# Reading a Helical Surface Through Its Arginine

What should a binder do with an arginine that stands among greasy neighbors? That is the puzzle on this face of the target, a nucleotide-binding protein of the UspA family. The arginine is long and positively charged, yet leucine, isoleucine, valine and alanine side chains lie close by on the helices. Glutamine and acidic residues add polar spots.

The binder is a nanobody, which reaches its target mainly through three loops, CDR1, CDR2 and CDR3. Nothing here is measured: models supply the interfaces, and scoring those models supplies the predicted effects on binding.

Target sequence: MYSDVLMPTDGSRSANGALRHVIEIASQWDATLHVLYVVDTRLARSGPLLETLRDEGRRAVRDVEVAGTQAGLTVVTEVTEGTPHEVILDYASGHGVDMIVMGTHGRTGLDRVVIGSVAERVVRQSPVPVLTVRFREP

Starting nanobody: QVQLVESGGGLVQAGGSLRLSCAASGIDVKYYLMAWYRQDPGKQRALVARILFGGRTKYDDSVKGRFTISRDNAKNTVHLQMNSLKPEDTAVYYCNAFDFWEFENYWGQGTQVTVSS

Backbone model:
Amino acid sequence: MYSDVLMPTDGSRSANGALRHVIEIASQWDATLHVLYVVDTRLARSGPLLETLRDEGRRAVRDVEVAGTQAGLTVVTEVTEGTPHEVILDYASGHGVDMIVMGTHGRTGLDRVVIGSVAERVVRQSPVPVLTVRFREP
Amino acid sequence: QVQLVESGGGLVQAGGSLRLSCAASGIDVKYYLMAWYRQDPGKQRALVARILFGGRTKYDDSVKGRFTISRDNAKNTVHLQMNSLKPEDTAVYYCNAFDFWEFENYWGQGTQVTVSS
Repeated sequence: MYSDVLMPTDGSRSANGALRHVIEIASQWDATLHVLYVVDTRLARSGPLLETLRDEGRRAVRDVEVAGTQAGLTVVTEVTEGTPHEVILDYASGHGVDMIVMGTHGRTGLDRVVIGSVAERVVRQSPVPVLTVRFREP
Repeated sequence: QVQLVESGGGLVQAGGSLRLSCAASGIDVKYYLMAWYRQDPGKQRALVARILFGGRTKYDDSVKGRFTISRDNAKNTVHLQMNSLKPEDTAVYYCNAFDFWEFENYWGQGTQVTVSS
């Protein structure tokens, strides 16, 4: 059913909490896993901070790539600059993505879902299914 | 502390069978990517078999149909049933767990498997 699954990440534990679920889903369908980190240009326009965010992005997608490859998946990674929800939606359209999987911010012991502004905008505007995954601290 | 303890290795004649066991503590094997690797002298560890969160298994082509990876959630163990053993299966076998929170691998001490002609 799904051939291309997109996982946006910001390198946080909450974002990467979706990783176990996305690997299970992609493995079920032998889908390609797309890992995207967006360098938010609204946060950084200067060299030192921008370079720090680029470096974090490269590390974040590499970590997820290692995990996905270790699970036997085909993984494609990208670090792109821009406005996060716009970059995510453009990537999904441009690469024929069939599903977007995003982590949400869940808190240990509270069992509430906090949906960030990026995820809310992606859910509202996505032409494909968006699965949101609540992260629970073990 | 995460600990993985392998057992069940030893010397066996070609065509024989062995069952390797990996007892895990400090993790729940159900929630980790569990695998068996082998290591030949002077070489990197190579994947033999893996078991995913939902129980889906994958094997190196050289062992497909002869080896079976399984998981016992109640005993928190992972096993490798090794049938129709060949001399080329001789190696040190390692249990592996991949931690998705820290992006780290945990390894056991290894267990020697020796298959004689």

The arginine is the target's R20. Around it lie the target's L19, I23, V66, A67 and A71, with E24, D63 and Q70 among the polar residues. Each step below changes the working design, which is the best one so far. Try to guess each answer before reading it.

## 1. N105H

Late in CDR3, the binder's N105 is small, polar and uncharged. What happens if histidine, a larger polar ring, takes its place?

Prediction: the mutant is predicted to bind more weakly, so N105 stays. In the working design, N105 hydrogen-bonds to the target's Q70. With H105, the model gives no reliable placement for the side chain, and that bond can't be counted on. Both residues are polar, so the extra size may be the trouble, though the contacts don't settle it.

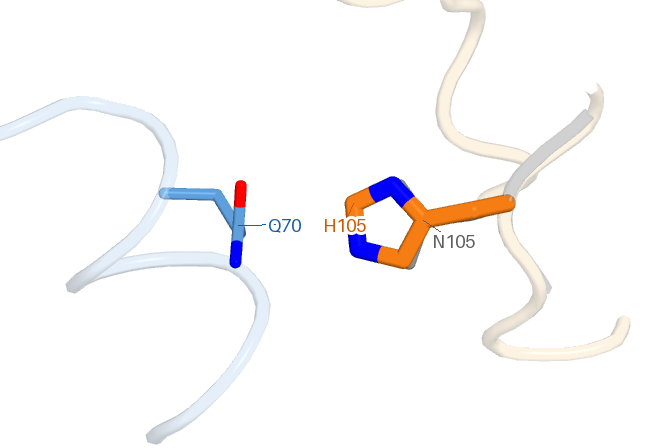
The N105H mutation beside the target's Q70, with the old side chain in gray, the new one in orange and the target in blue. Each close-up shows one of several predicted models, with close polar atoms joined by dashes; the text goes by what most predictions agree on, which may be fewer bonds.

## 2. F103N

Also in CDR3, F103 is a large aromatic residue. Could a small polar asparagine do its job?

Prediction: this version is predicted to bind more weakly and is set aside. F103 packs against the target's L19 and D63, while N103 has no dependable position in the model. A likely reason is that asparagine offers little greasy surface to a neighbor such as L19.

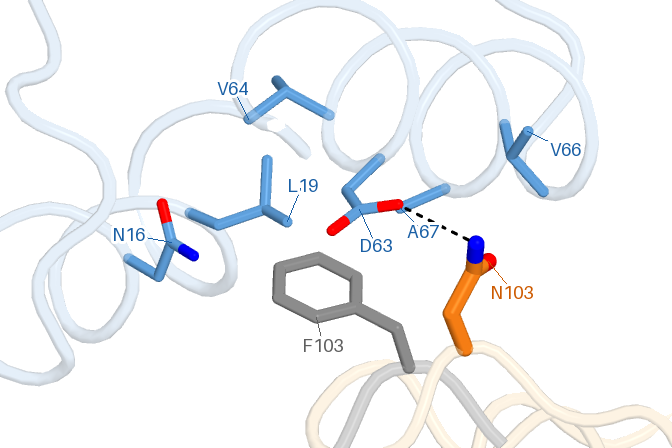
The F103N mutation with the target's N16, L19, D63, V64, V66 and A67.

## 3. R56I + W101Y

Two mutations arrive together. In CDR2, the charged R56 becomes a greasy isoleucine; in CDR3, W101 becomes tyrosine, a smaller aromatic with a hydroxyl group. Does the pair help or hurt?

Prediction: the pair is predicted to bind more tightly, and both mutations join the working design. R56 forms a salt bridge with the target's D30; I56 gives that up and packs against S27 and Q28. W101 packs on the target's R13, F135 and P138. Y101 keeps the last two and adds a hydrogen bond to the backbone of R136. Tyrosine's polar group plausibly helps, but the step can't divide the credit between the two mutations.

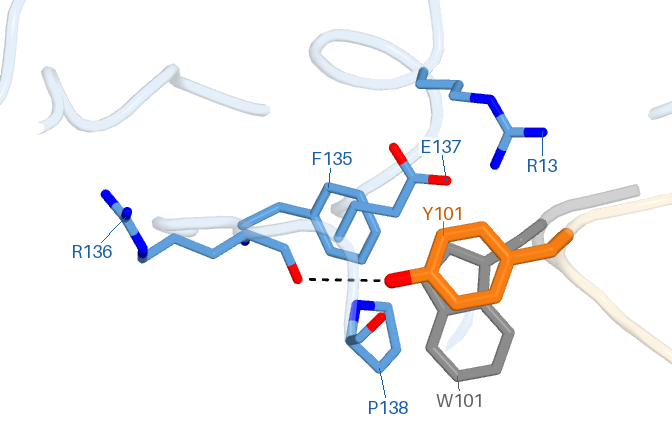
The W101Y mutation with the target's R13, F135, R136, E137 and P138.

## 4. F100I

F100 sits in the middle of CDR3. If isoleucine replaces it, the side chain stays greasy but loses its ring and some bulk. Is that a loss?

Prediction: the mutant is predicted to bind more tightly, so I100 is carried forward. F100 packs on the target's L19, R20 and I23; I100 keeps L19 and R20 and exchanges I23 for A67. Elsewhere, Y101 loses its packing on F135, and F103 loses L19. The contact changes alone don't explain the gain, though a more compact greasy residue may simply suit this spot better.

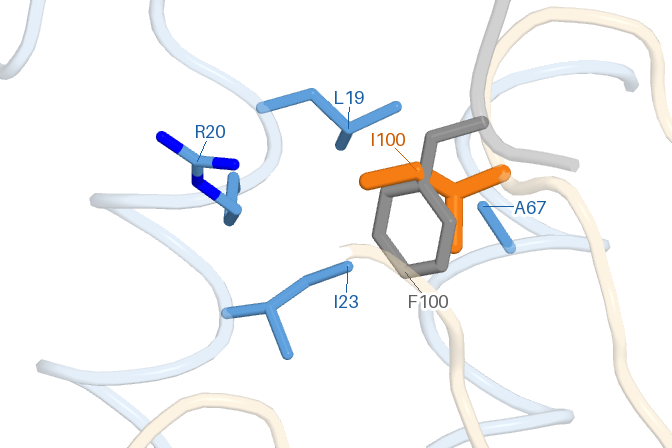
The F100I mutation with the target's L19, R20, I23 and A67.

## 5. R50S

In CDR2, R50 is long and charged. Serine is short and neutral but can still hydrogen-bond. Is that enough?

Prediction: the shorter residue is predicted to bind more weakly, and R50 remains. Both side chains hydrogen-bond to the backbone of the target's Q70, but only R50 also packs on Q70 and A71. Nearby, the binder's K58 gives up a hydrogen bond to the backbone of A71 and packs on S27 and G72 instead, while F103 regains L19. The likely cost is arginine's length, which lets it pack as well as bond.

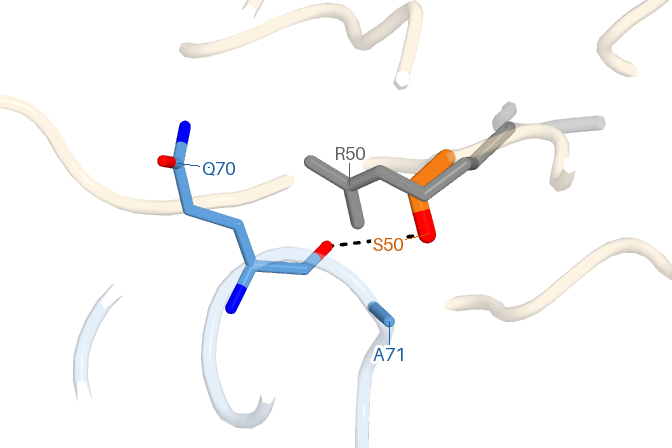
The R50S mutation with the target's Q70 and A71.

## 6. F53Q

F53, also in CDR2, is aromatic and greasy. Glutamine has reach, but it is polar. Will it serve?

Prediction: glutamine is predicted to bind more weakly here, so F53 is kept. F53 packs on the target's R20, I23 and E24, whereas Q53 packs only on R20. The binder's backbone at this position hydrogen-bonds to E24 in both versions, so that bond can't explain the difference. Lost greasy surface probably does, although Y101 also loses its packing on P138 and F103 gains L19.

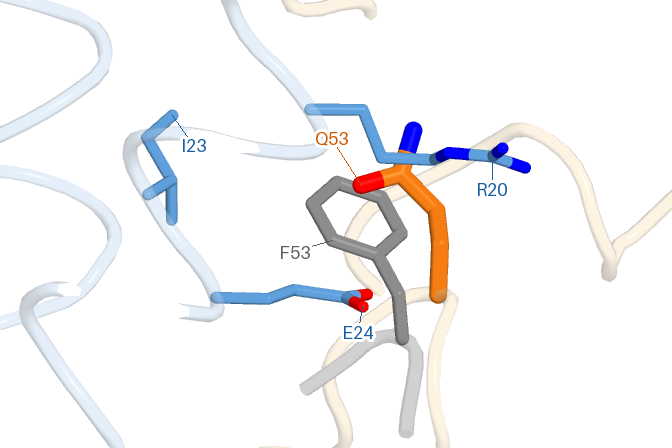
The F53Q mutation with the target's R20, I23 and E24.

## 7. F53Y + F98W

Suppose the aromatic character stays. F53 gains a hydroxyl as tyrosine, and in CDR3 F98 grows into tryptophan. Are these gentle mutations?

Prediction: together they are predicted to bind far more weakly, and neither is kept. F53 packs on the target's R20, I23 and E24, and F98 packs on A67 and Q70. The model places neither replacement with confidence. Added size or polarity may be poorly tolerated, but the step doesn't show which mutation does the harm.

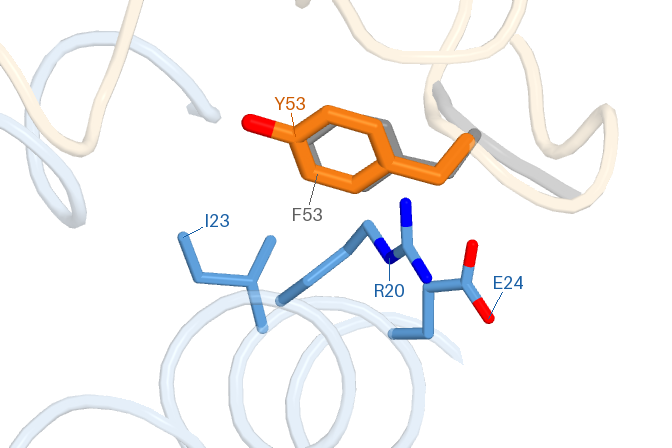
The F53Y mutation with the target's R20, I23 and E24.

## 8. F103L

Position 103 returns, this time with leucine: still greasy, but smaller than phenylalanine and without a ring. What would you expect?

Prediction: leucine is predicted to bind far more tightly, and L103 enters the working design. In the current model F103 packs only on the target's D63, while L103 packs on D63, V66 and A67. The gain comes even though K58 loses its hydrogen bond to the backbone of A71 and Y101 loses P138. A compact greasy side chain appears to suit the greasy V66 and A67.

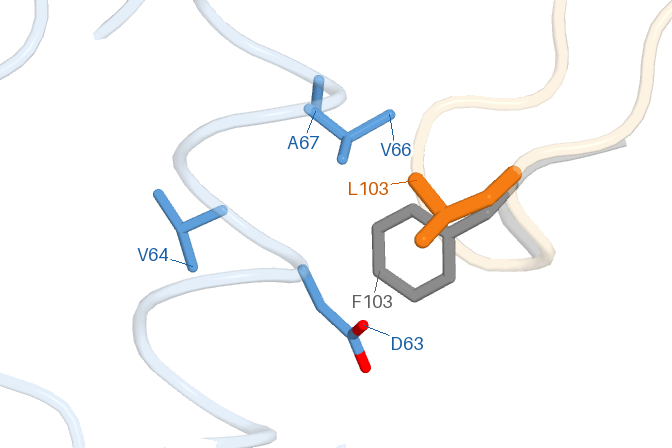
The F103L mutation with the target's D63, V64, V66 and A67.

## 9. I100E

Now the arginine puzzle comes up directly. If I100 becomes glutamate, a negative charge is brought into CDR3 near the positive R20. Is the attraction worth it?

Prediction: the charged version is predicted to bind far more weakly, and I100 stays. E100 does form a salt bridge with the target's R20, but I100's packing on L19, R20, I23 and A67 is gone. F98 gains A67, K58 gains a hydrogen bond to the backbone of S27, and L103 loses A67. The new charge pair seemingly doesn't repay the lost greasy contact.

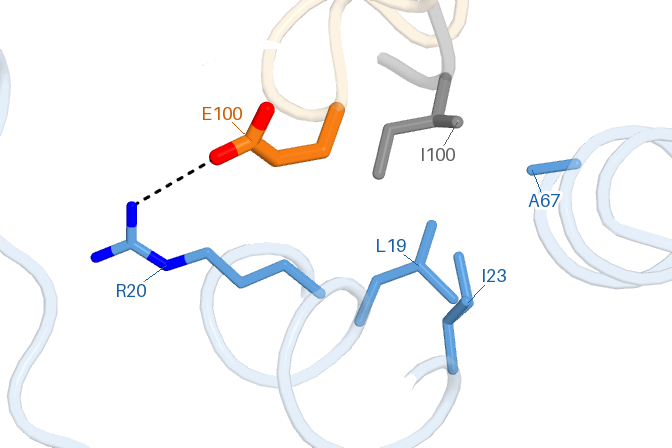
The I100E mutation with the target's L19, R20, I23 and A67.

## 10. Y31M

In CDR1, Y31 is aromatic with a hydroxyl. Methionine is flexible and greasy. Does the ring matter?

Prediction: binding is predicted to be about the same, and the working design keeps Y31. Either side chain packs on the target's R20, which fits the flat result. F53 loses its contact with I23, with no clear predicted penalty.

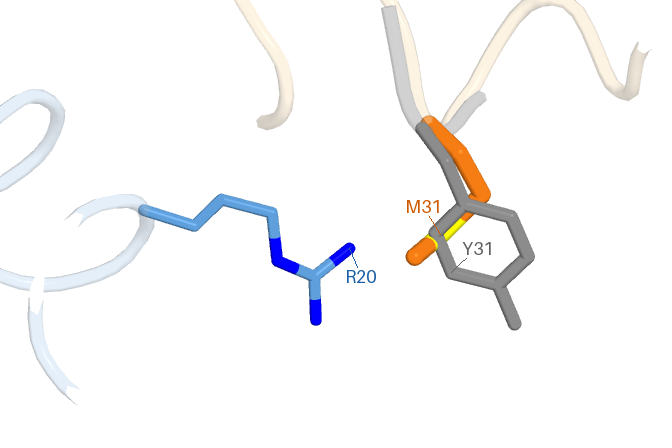
The Y31M mutation beside the target's R20.

## 11. N96L

N96 lies near the beginning of CDR3. Leucine would trade its polarity for grease. Is more grease always welcome?

Prediction: leucine is predicted to bind more weakly here, so N96 remains. Both residues make only marginal contact with the target's Q70. Elsewhere F98 gains A67 and F53 loses I23. These contacts don't account for the result.

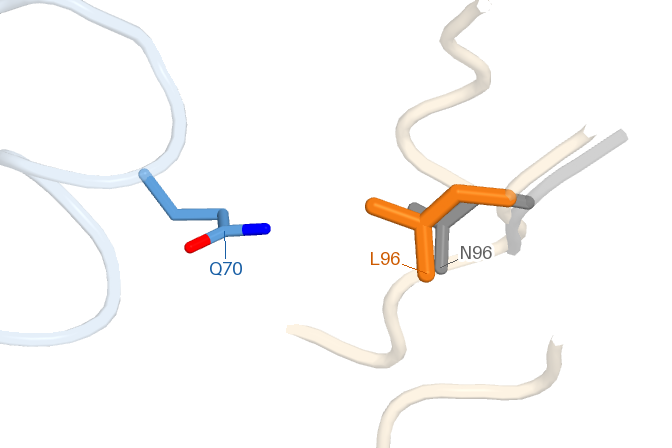
The N96L mutation beside the target's Q70.

## 12. L103A

If a smaller residue can be useful at 103, how about one smaller still? Alanine is greasy but very short.

Prediction: alanine is predicted to bind more weakly, and L103 is retained. L103 packs on the target's D63, V66 and A67; A103 has only a faint contact with V66. The simplest inference is that alanine is too short to fill the space.

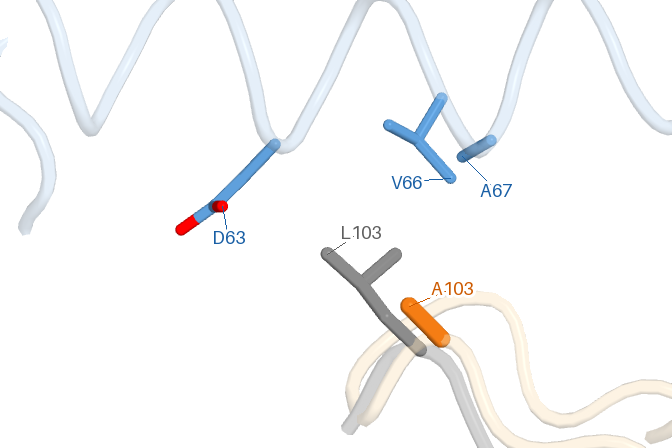
The L103A mutation with the target's D63, V66 and A67.

## 13. L33S + Y101W

In CDR1, the greasy L33 becomes a small polar serine, while in CDR3 Y101 returns to the tryptophan of the starting nanobody. How do they fare together?

Prediction: the pair is predicted to bind far more weakly, and both mutations are dropped. L33 packs on the target's Q70 and A71, and Y101 packs on L19. Neither new side chain has a trustworthy placement. Serine's lack of greasy surface may contribute, but the two effects remain entangled.

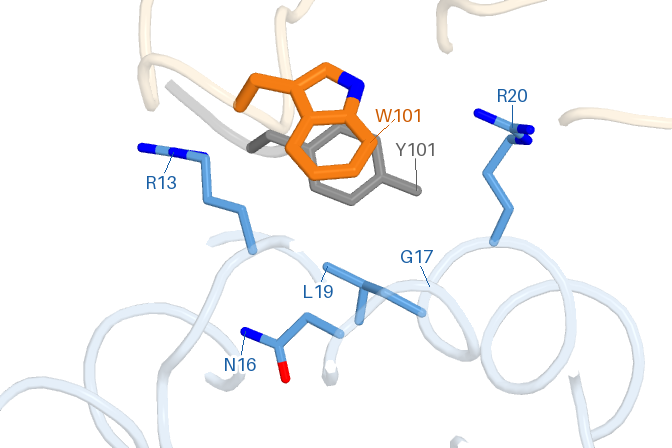
The Y101W mutation laid onto the earlier design's pose, with the target's R13, N16, G17, L19 and R20.

## 14. Y31D + N105H

CDR1 now offers a negative charge, with Y31 becoming aspartate, and histidine returns at 105 in CDR3. Does an acid fare differently here than it does at 100?

Prediction: the pair is predicted to bind more tightly, and both mutations are adopted. Y31 packs on the target's R20, while D31 forms a salt bridge with it. The binder's backbone at K30 also gains a hydrogen bond to R20, and F53 loses I23. Position 105 touches Q70 only slightly before and after. Opposite charges offer a plausible reason for the gain, but Y31D is never tested alone.

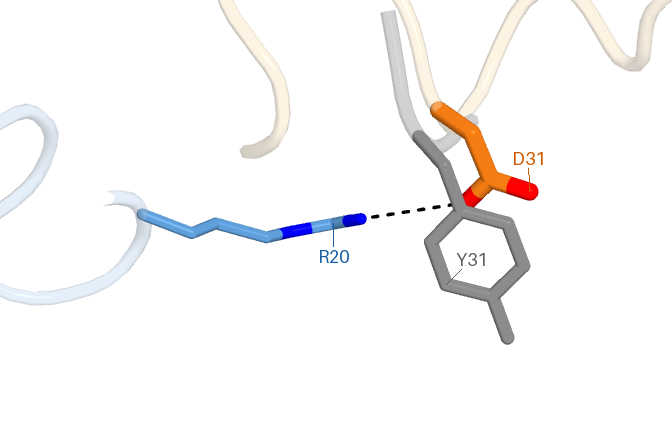
The Y31D mutation beside the target's R20.

## 15. V29I + L33I

Both CDR1 mutations are conservative: V29 gains a little bulk, and L33 changes shape but stays greasy. Is there anything to gain?

Prediction: the pair is predicted to bind about equally well, so the working design is unchanged. Position 29 has no lasting contact with the target in either version. L33 packs on Q70 and A71, and I33 keeps only A71, while F98 gains A67. Similar greasy character may explain the small effect.

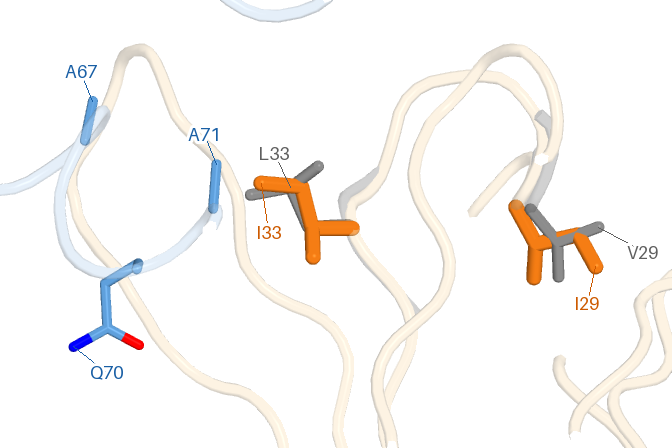
The L33I and V29I mutations with the target's A67, Q70 and A71.

## 16. K30Y + I100E

Glutamate is tried again at 100, now with D31 already in place, and K30 in CDR1 becomes tyrosine. Can the new setting rescue the acid?

Prediction: this pair is predicted to bind far more weakly, and neither mutation is kept. E100 forms a salt bridge with the target's R20 and still packs on L19, but I100's packing on R20, I23 and A67 disappears. The K30 backbone bond to R20 is lost, though D31's backbone gains one and F98 gains A67. Lost greasy packing is again the likely cost; K30Y's share is unknown.

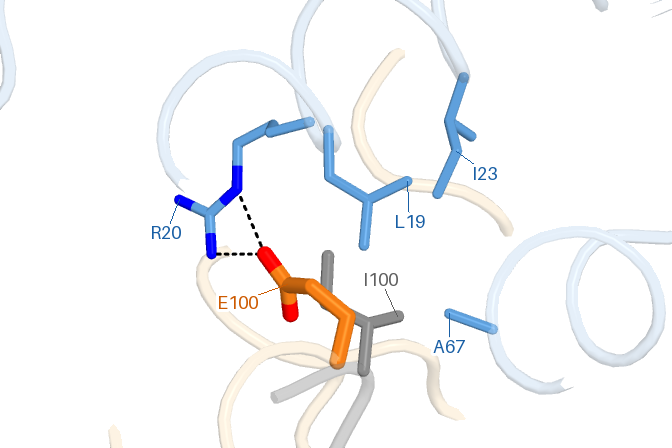
The I100E mutation with the target's L19, R20, I23 and A67.

## The best design

The best design is the one formed at step 14. It carries Y31D, R56I, F100I, W101Y, F103L and N105H, and is predicted to bind far more tightly than the starting nanobody.

Final nanobody: QVQLVESGGGLVQAGGSLRLSCAASGIDVKDYLMAWYRQDPGKQRALVARILFGGITKYDDSVKGRFTISRDNAKNTVHLQMNSLKPEDTAVYYCNAFDIYELEHYWGQGTQVTVSS

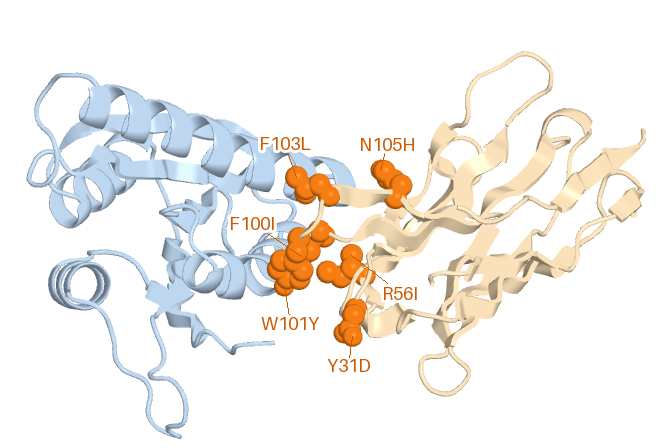
The whole final complex, with the target in pale blue, the binder in pale orange and the side chains that differ from the start as orange spheres.

## What this target wants from a binder

The predictions favor compact, greasy side chains in the middle of CDR3. At 100, isoleucine is preferred to phenylalanine, and glutamate does badly both times it appears. At 103, leucine is favored over phenylalanine and alanine; asparagine also falls short of phenylalanine. The lesson is to match size as well as greasiness, and to avoid giving up packing for charge.

CDR2 supplies a second anchor. The predictions favor a long arginine at 50, which both packs and hydrogen-bonds, and phenylalanine at 53 rather than glutamine. Tyrosine at 53 and tryptophan at 98 look risky, but they are tested only together. Isoleucine at 56 and tyrosine at 101 arrive as a favorable pair, so their separate value is unknown.

In CDR1, a greasy residue at 33 seems suitable: leucine and isoleucine look similar, while serine appears only in a poor pair. Position 31 can meet R20 by packing, and aspartate there can offer it a charge partner. That aspartate is promising but unproven alone, because it arrives with H105, a mutation predicted to weaken binding when made by itself in the starting nanobody. Asparagine at 96 is best left alone, for reasons the contacts don't reveal.

So what should a binder do with the arginine? The predictions favor meeting its charge from CDR1 while CDR3 keeps its greasy packing.